The starting design is a 64-residue minibinder that lays two helices and their connecting loop against a chemotaxis phosphatase CheX-like domain-containing protein from Thermodesulfobacteriota.

Target: MQASSISDYIKKAVEEVIGTYLAKTPVLKDTKVKRENTELKDISVIIGLASEKLEGVFIVSYDKRIIFDFMKNVLGENVEEINKDVIDAGGELTNQICGVFRREFEKTGITLQASTPSIVTGKDHKIEIPSKIPRMVFLYQIDGNKDLMIEFGLVKK

Starting design: MTPHERRADELLDELFALLDEFNEKYAGEDPNMPDFAPGAPKPSKEDAARFANLMDAFVAEVAK

Backbone model:
Amino acid sequence: MQASSISDYIKKAVEEVIGTYLAKTPVLKDTKVKRENTELKDISVIIGLASEKLEGVFIVSYDKRIIFDFMKNVLGENVEEINKDVIDAGGELTNQICGVFRREFEKTGITLQASTPSIVTGKDHKIEIPSKIPRMVFLYQIDGNKDLMIEFGLVKK
Amino acid sequence: MTPHERRADELLDELFALLDEFNEKYAGEDPNMPDFAPGAPKPSKEDAARFANLMDAFVAEVAK
């Protein structure tokens, strides 16, 4: 049995969900590690993570066209601007990614609970994380030009 | 405190220390430069692996 890592859980989550709903293969372009804010894309979704001993954050930031594609493929809806439905769809797509990640994370022996998502949009929006949780940041691309950026971090409570 | 709890605390301290090292070692001159833009400072593959390994070890220790 080969040991799994947190990066493998992220990869599985992104590939499974994007494959399922968009019939596309995301490509990992780069990684970073931070505790400061990362420049965000068009729509960012924040999910709080917790267990008995840990607290953390799961953030996905999207090129808006990814959400437009999700709505087209899943709901049959064509949209060209960020509206309430796009925001709701972004939250749902992120719940799916986080859900797969959390199931993979159970291989560690720890069950993570997830909050309801908080969604942020707007030009140059920023997310402040008061506890300065150290984060792994993954830049994926879909169709060679649609950025999907994932941030994940945990600290001890 | 159990030995596992102490080890987890030490690993978390090492994670924060590593980020402080990276903030100094890989700081760019433009604080507004996008994180993944061409020319943006970023950790080497070796340094990124150091962080990932510590995070994995931290989680593994907490699970014990």

Helix 1 runs past the target's V33, P134, V155 and K156, the loop follows the strand around target K32, and helix 2 reaches a nonpolar surface including target I6, L54, F105 and I110. All structures and outcomes here are computed, not measured. Each variant is built on the best design so far, and replacements are always in the binder.

The first replacement is A48L in helix 2, where alanine only grazes target T31. The variant scores above the start and is carried forward. Leucine rests against target T31 and K32, probably filling space that alanine leaves open, and binder D35 gains hydrogen bonds to the backbone of target N37 and T38.

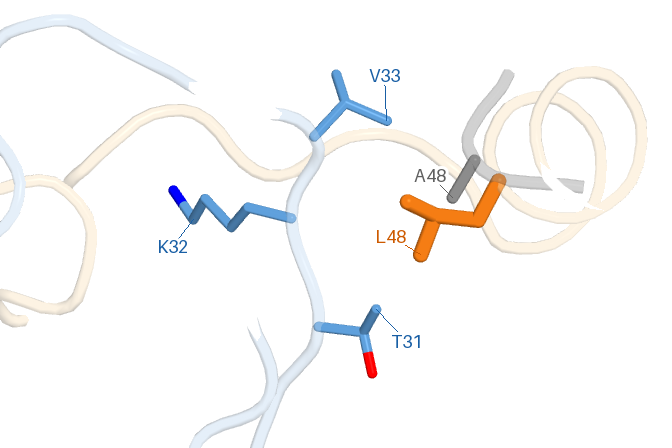
A48L beside target T31, K32 and V33, with the old side chain gray, the new one orange and target residues blue. Each close-up shows one of several predicted models, with close polar atoms joined by dashes; the text follows the consensus of the predictions, so the two can differ.

L48N and V62D replace that leucine and a helix 2 valine lying against target K53, L54 and I110. The predicted loss is large, and the binder can no longer be placed reliably. Polar groups may be poor substitutes for nonpolar packing at either site.

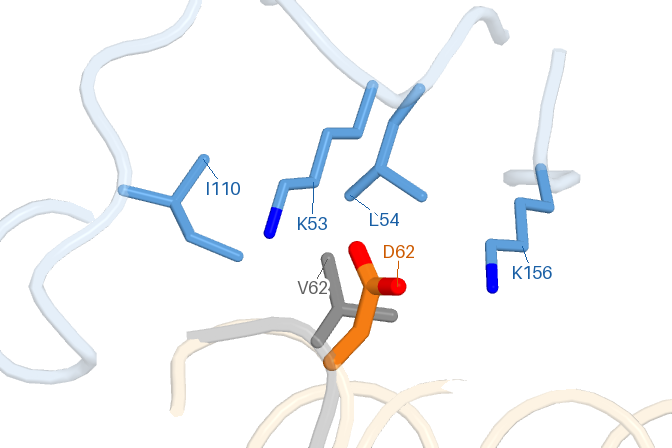
V62D with target K53, L54, I110 and K156.

D56S and F58E also alter helix 2. The aspartate hydrogen-bonds to the backbone of target I6, while the phenylalanine covers target L54, V155 and K156. This variant scores far below the best design so far. Serine touches target M1 instead, and glutamate bonds to the backbone of K156 but leaves L54. Losing the ring's packing is a plausible cause, though it is not isolated.

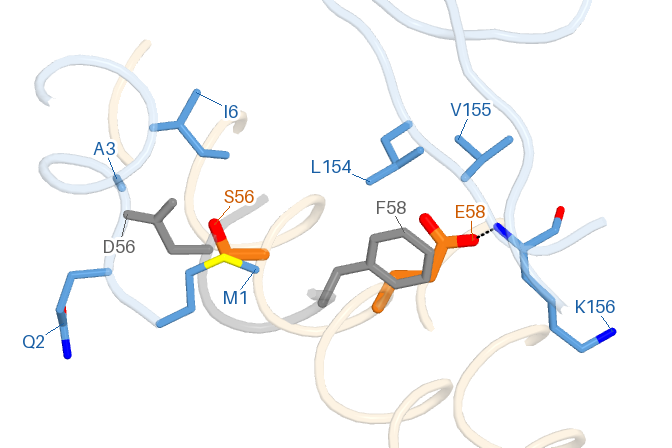
F58E and D56S with target M1, I6, V155 and K156.

F22N and F51W change two rings that meet target V33, the second also touching target P134 and M136. Predicted affinity decreases. Tryptophan keeps the same partners, whereas asparagine has no lasting contact, which points tentatively to position 22.

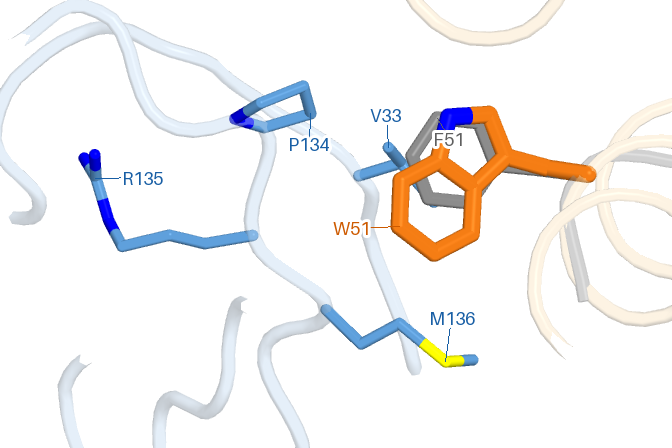
F51W with target V33, P134, R35 and M136.

D35E lengthens a loop residue that forms a salt bridge with target R35 and hydrogen bonds with target K32, N37 and T38. It underperforms in silico. Glutamate contacts only K32. Since the charge is unchanged, the likely problem is where the carboxylate ends up.

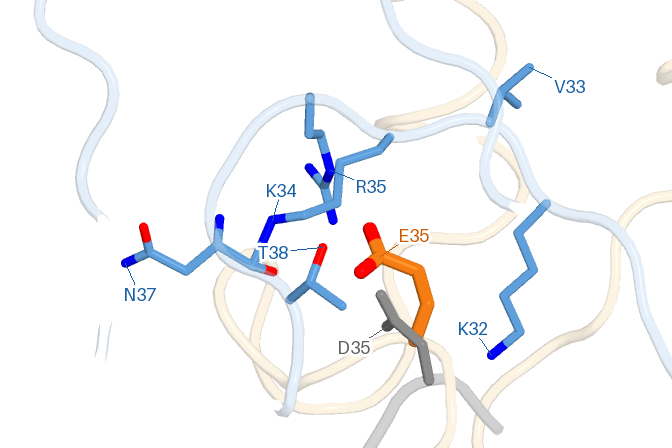
D35E with target K32, R35, N37 and T38.

N32D changes a loop residue with a backbone hydrogen bond to target N37, and D56Q changes the aspartate beside target S5 and I6. Together they are predicted to destabilize the complex. Binder D32 loses its contact, and glutamine bonds to S5 instead of I6. Binder D35 also lets go of N37, so a loosened loop may contribute.

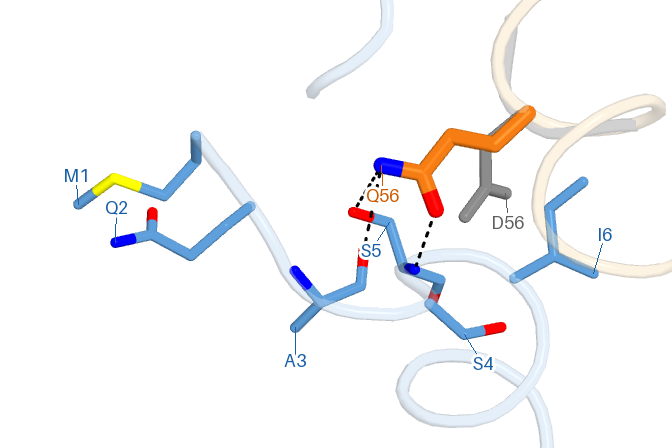
D56Q with target S4, S5 and I6.

L12V shortens a helix 1 side chain resting on target V155, and P31R replaces a loop proline that skims target N37. The result is a predicted loss. Arginine pairs with target E36, but valine no longer reaches V155 and binder D35 loses backbone hydrogen bonds. The new salt bridge apparently cannot cover those costs.

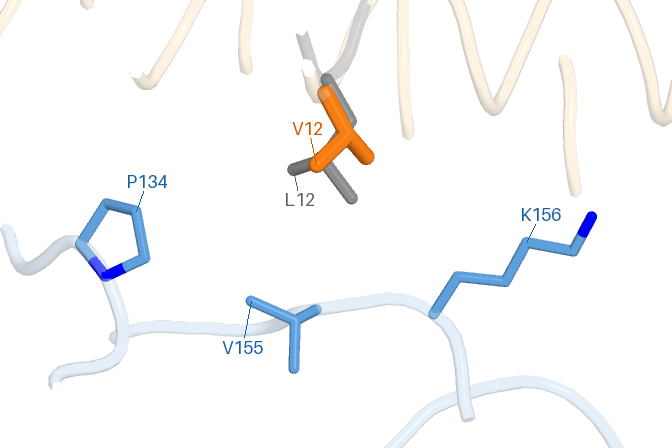
L12V with target P134, V155 and K156.

F16D removes a helix 1 ring from target K132 and P134, while V62I enlarges the valine at target K53, L54 and I110. Predicted affinity is about unchanged, and neither is kept. Aspartate forms a salt bridge with target R35, and isoleucine adds target K156 to the valine's contacts. Gains and losses may cancel.

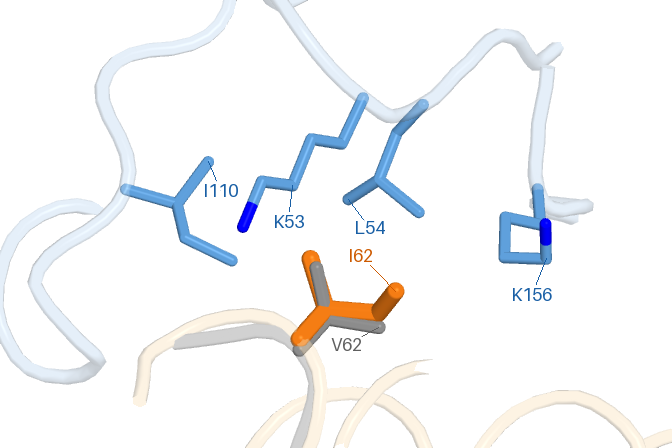
V62I with target K53, L54, I110 and K156.

F22L and D35Q revisit the helix 1 ring on target V33 and the loop aspartate paired with target R35. Predicted affinity increases greatly, and both join A48L in the best design so far. Leucine retains V33. Glutamine gives up the salt bridge but keeps hydrogen bonds to target K32 and T38 and adds one to the backbone of V33. Unlike the similarly sized glutamate, it can donate a side-chain hydrogen bond, which may suit this stretch of backbone. Neither replacement is tested alone, so the credit belongs to the pair.

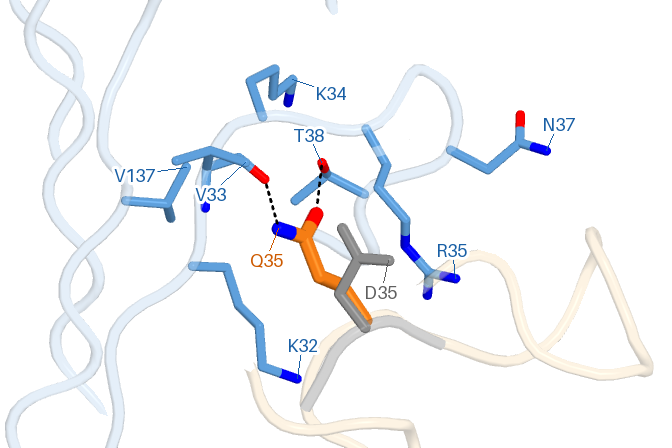
D35Q with target K32, V33, R35 and T38.

D9F replaces the helix 1 aspartate that forms a salt bridge with target K156. The variant scores far below the best design so far and yields no dependable binding arrangement. The charge pair may be an important anchor, although the ring's bulk could also be at fault.

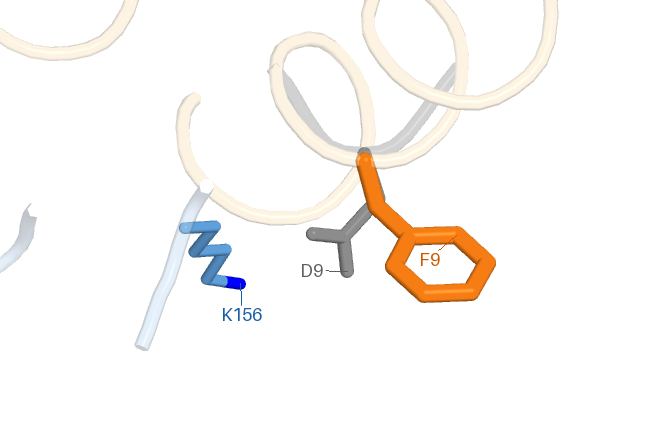
D9F with target K156.

N23L alters a helix 1 asparagine that now hydrogen-bonds to the backbone of target K34 and touches target R35. It is predicted to destabilize the complex. Leucine still touches R35, but its side chain cannot hydrogen-bond, and binder P31 and M33 lose backbone bonds to the target too. The amide seems to support a wider polar network.

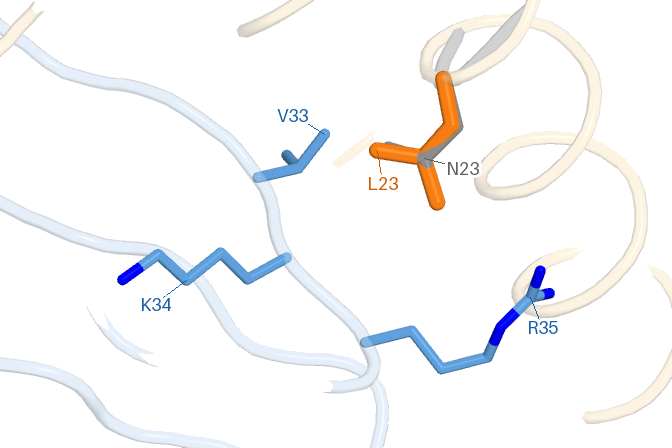
N23L with target V33, K34 and R35.

F58R and A63L replace the ring on target L54, V155 and K156 and the helix 2 alanine against target I110. The pair underperforms badly in silico, leaving no trustworthy placement to inspect. A charge may be unwelcome near L54, which would also fit F58E, but crowding by leucine is possible too.

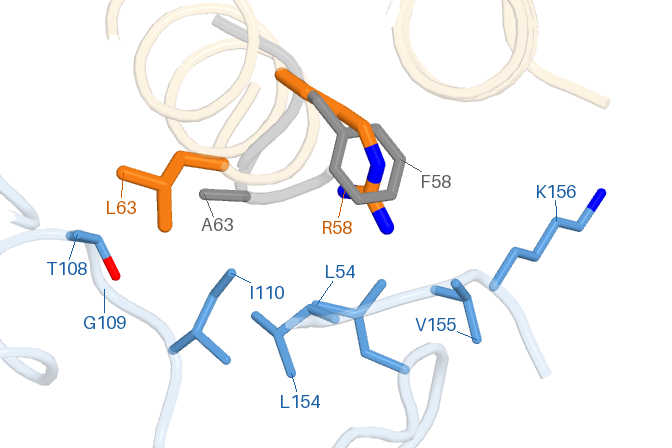
F58R and A63L with target L54, I110, V155 and K156.

F16L trims the ring touching target K132, P134 and V155, and L22Y enlarges the leucine on target V33. Predicted affinity decreases. Binder L16 misses V155. Tyrosine keeps V33 and bonds to its backbone, but binder L19 loses V33 and binder N23 loses its bond to target K34. The larger side chain may be displacing its neighbors.

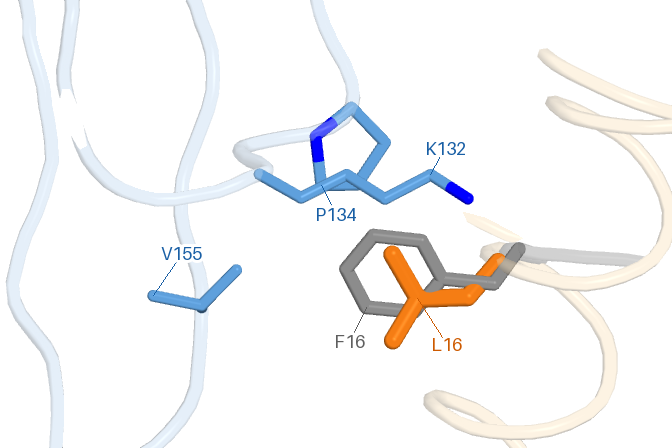
F16L with target K132, P134 and V155.

L19R changes a helix 1 leucine lying on target V33 and P134, and G28P changes a loop glycine with no consistent target contact. This is a predicted gain, and both are carried forward. Arginine preserves the leucine's contacts and adds a hydrogen bond to the backbone of target K132, while proline just brushes target R35. Arginine's long stem can pack while its tip bonds, and proline may stiffen the loop. Either could account for the gain.

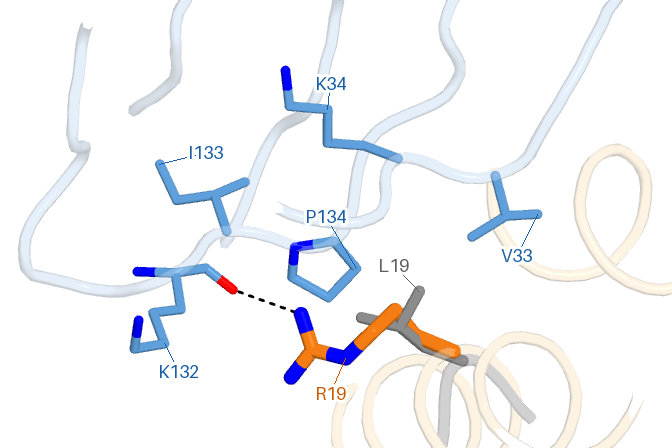
L19R with target V33, K132 and P134.

D9A removes the charge facing target K156, while V59N puts an amide where a helix 2 valine meets target F105 and T108. The predicted loss is large, with no reliable model of the complex. Losing the salt bridge would fit the D9F result, though burying a polar group beside F105 could also hurt.

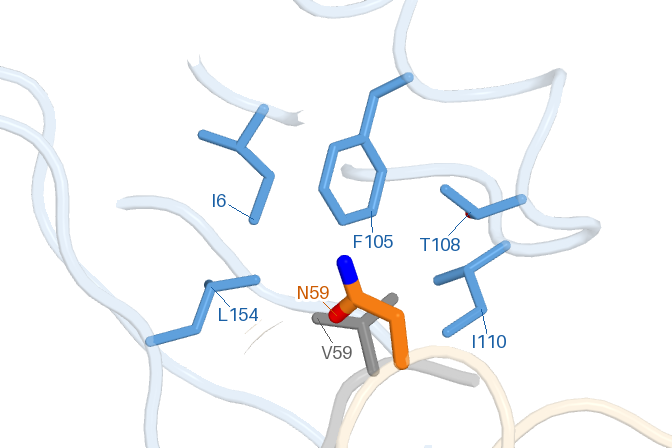
V59N, laid onto the earlier design's pose, with target I6, F105, T108 and I110.

D56L replaces the aspartate that touches target S5 and bonds to the backbone of target I6. It scores about level with the best design so far and is not kept. Leucine lies against both residues, so packing may make up for the missing hydrogen bond.

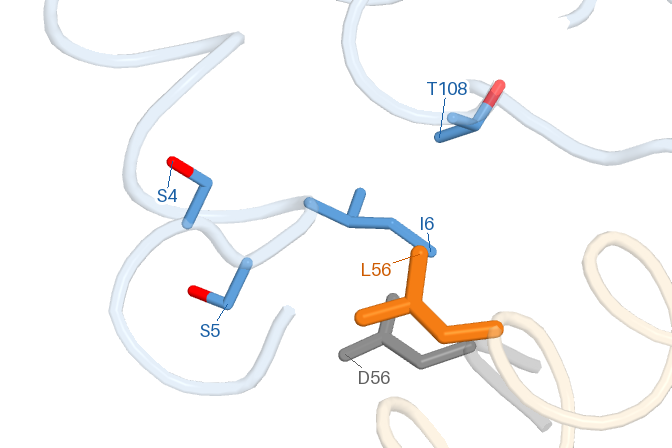
D56L with target S4, S5, I6 and T108.

L12D and V59A replace the leucine on target V155 and K156 and the valine on target F105 and T108. The prediction hardly moves, and neither is carried forward. Aspartate touches K156 and bonds to its backbone, while alanine only grazes target F105 and I110. The new bond may offset the reduced packing.

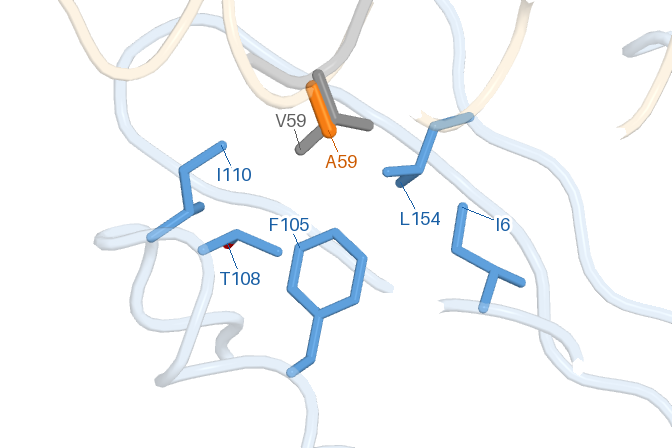
V59A with target F105, T108 and I110.

The best design overall carries L19R, F22L, G28P, D35Q and A48L. It scores far above the start, and its interface is predicted with confidence.

Final design: MTPHERRADELLDELFALRDELNEKYAPEDPNMPQFAPGAPKPSKEDLARFANLMDAFVAEVAK

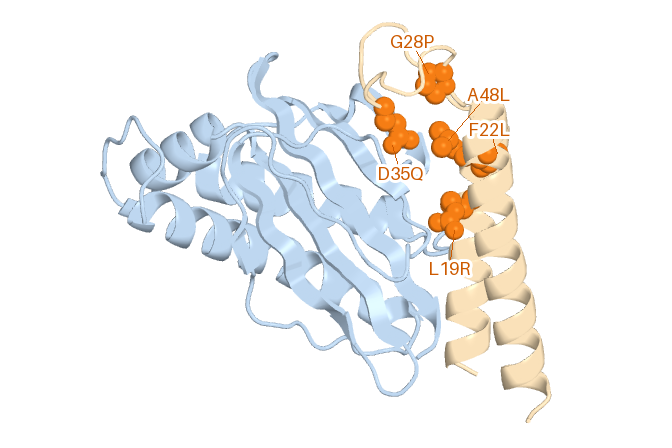
The whole final complex, with the target pale blue, the binder pale orange and side chains that differ from the start as orange spheres.

Along helix 2, the predictions favor nonpolar side chains: leucine at 48 against target T31 and K32, phenylalanine at 51 over target V33 and P134, phenylalanine at 58 on target L54 and V155, and valine or perhaps isoleucine at 62 by target I110. Binder F36 and M55 also make nonpolar contacts, although neither is varied.

Along helix 1 and the loop, they favor an aspartate at 9 for target K156 and side chains that can donate hydrogen bonds to the target's backbone: arginine at 19, asparagine at 23 and glutamine at 35. The arginine is supported only together with proline at 28, and the glutamine with leucine at 22. Position 56 accepts leucine, and 12, 16 and 59 tolerate some paired changes.

The predictions argue against removing the acid at 9, placing glutamate at 35 or making 23 nonpolar. On the less direct evidence of paired replacements, they also disfavor charges at 58 and 62 and asparagine at 22, 48 and 59.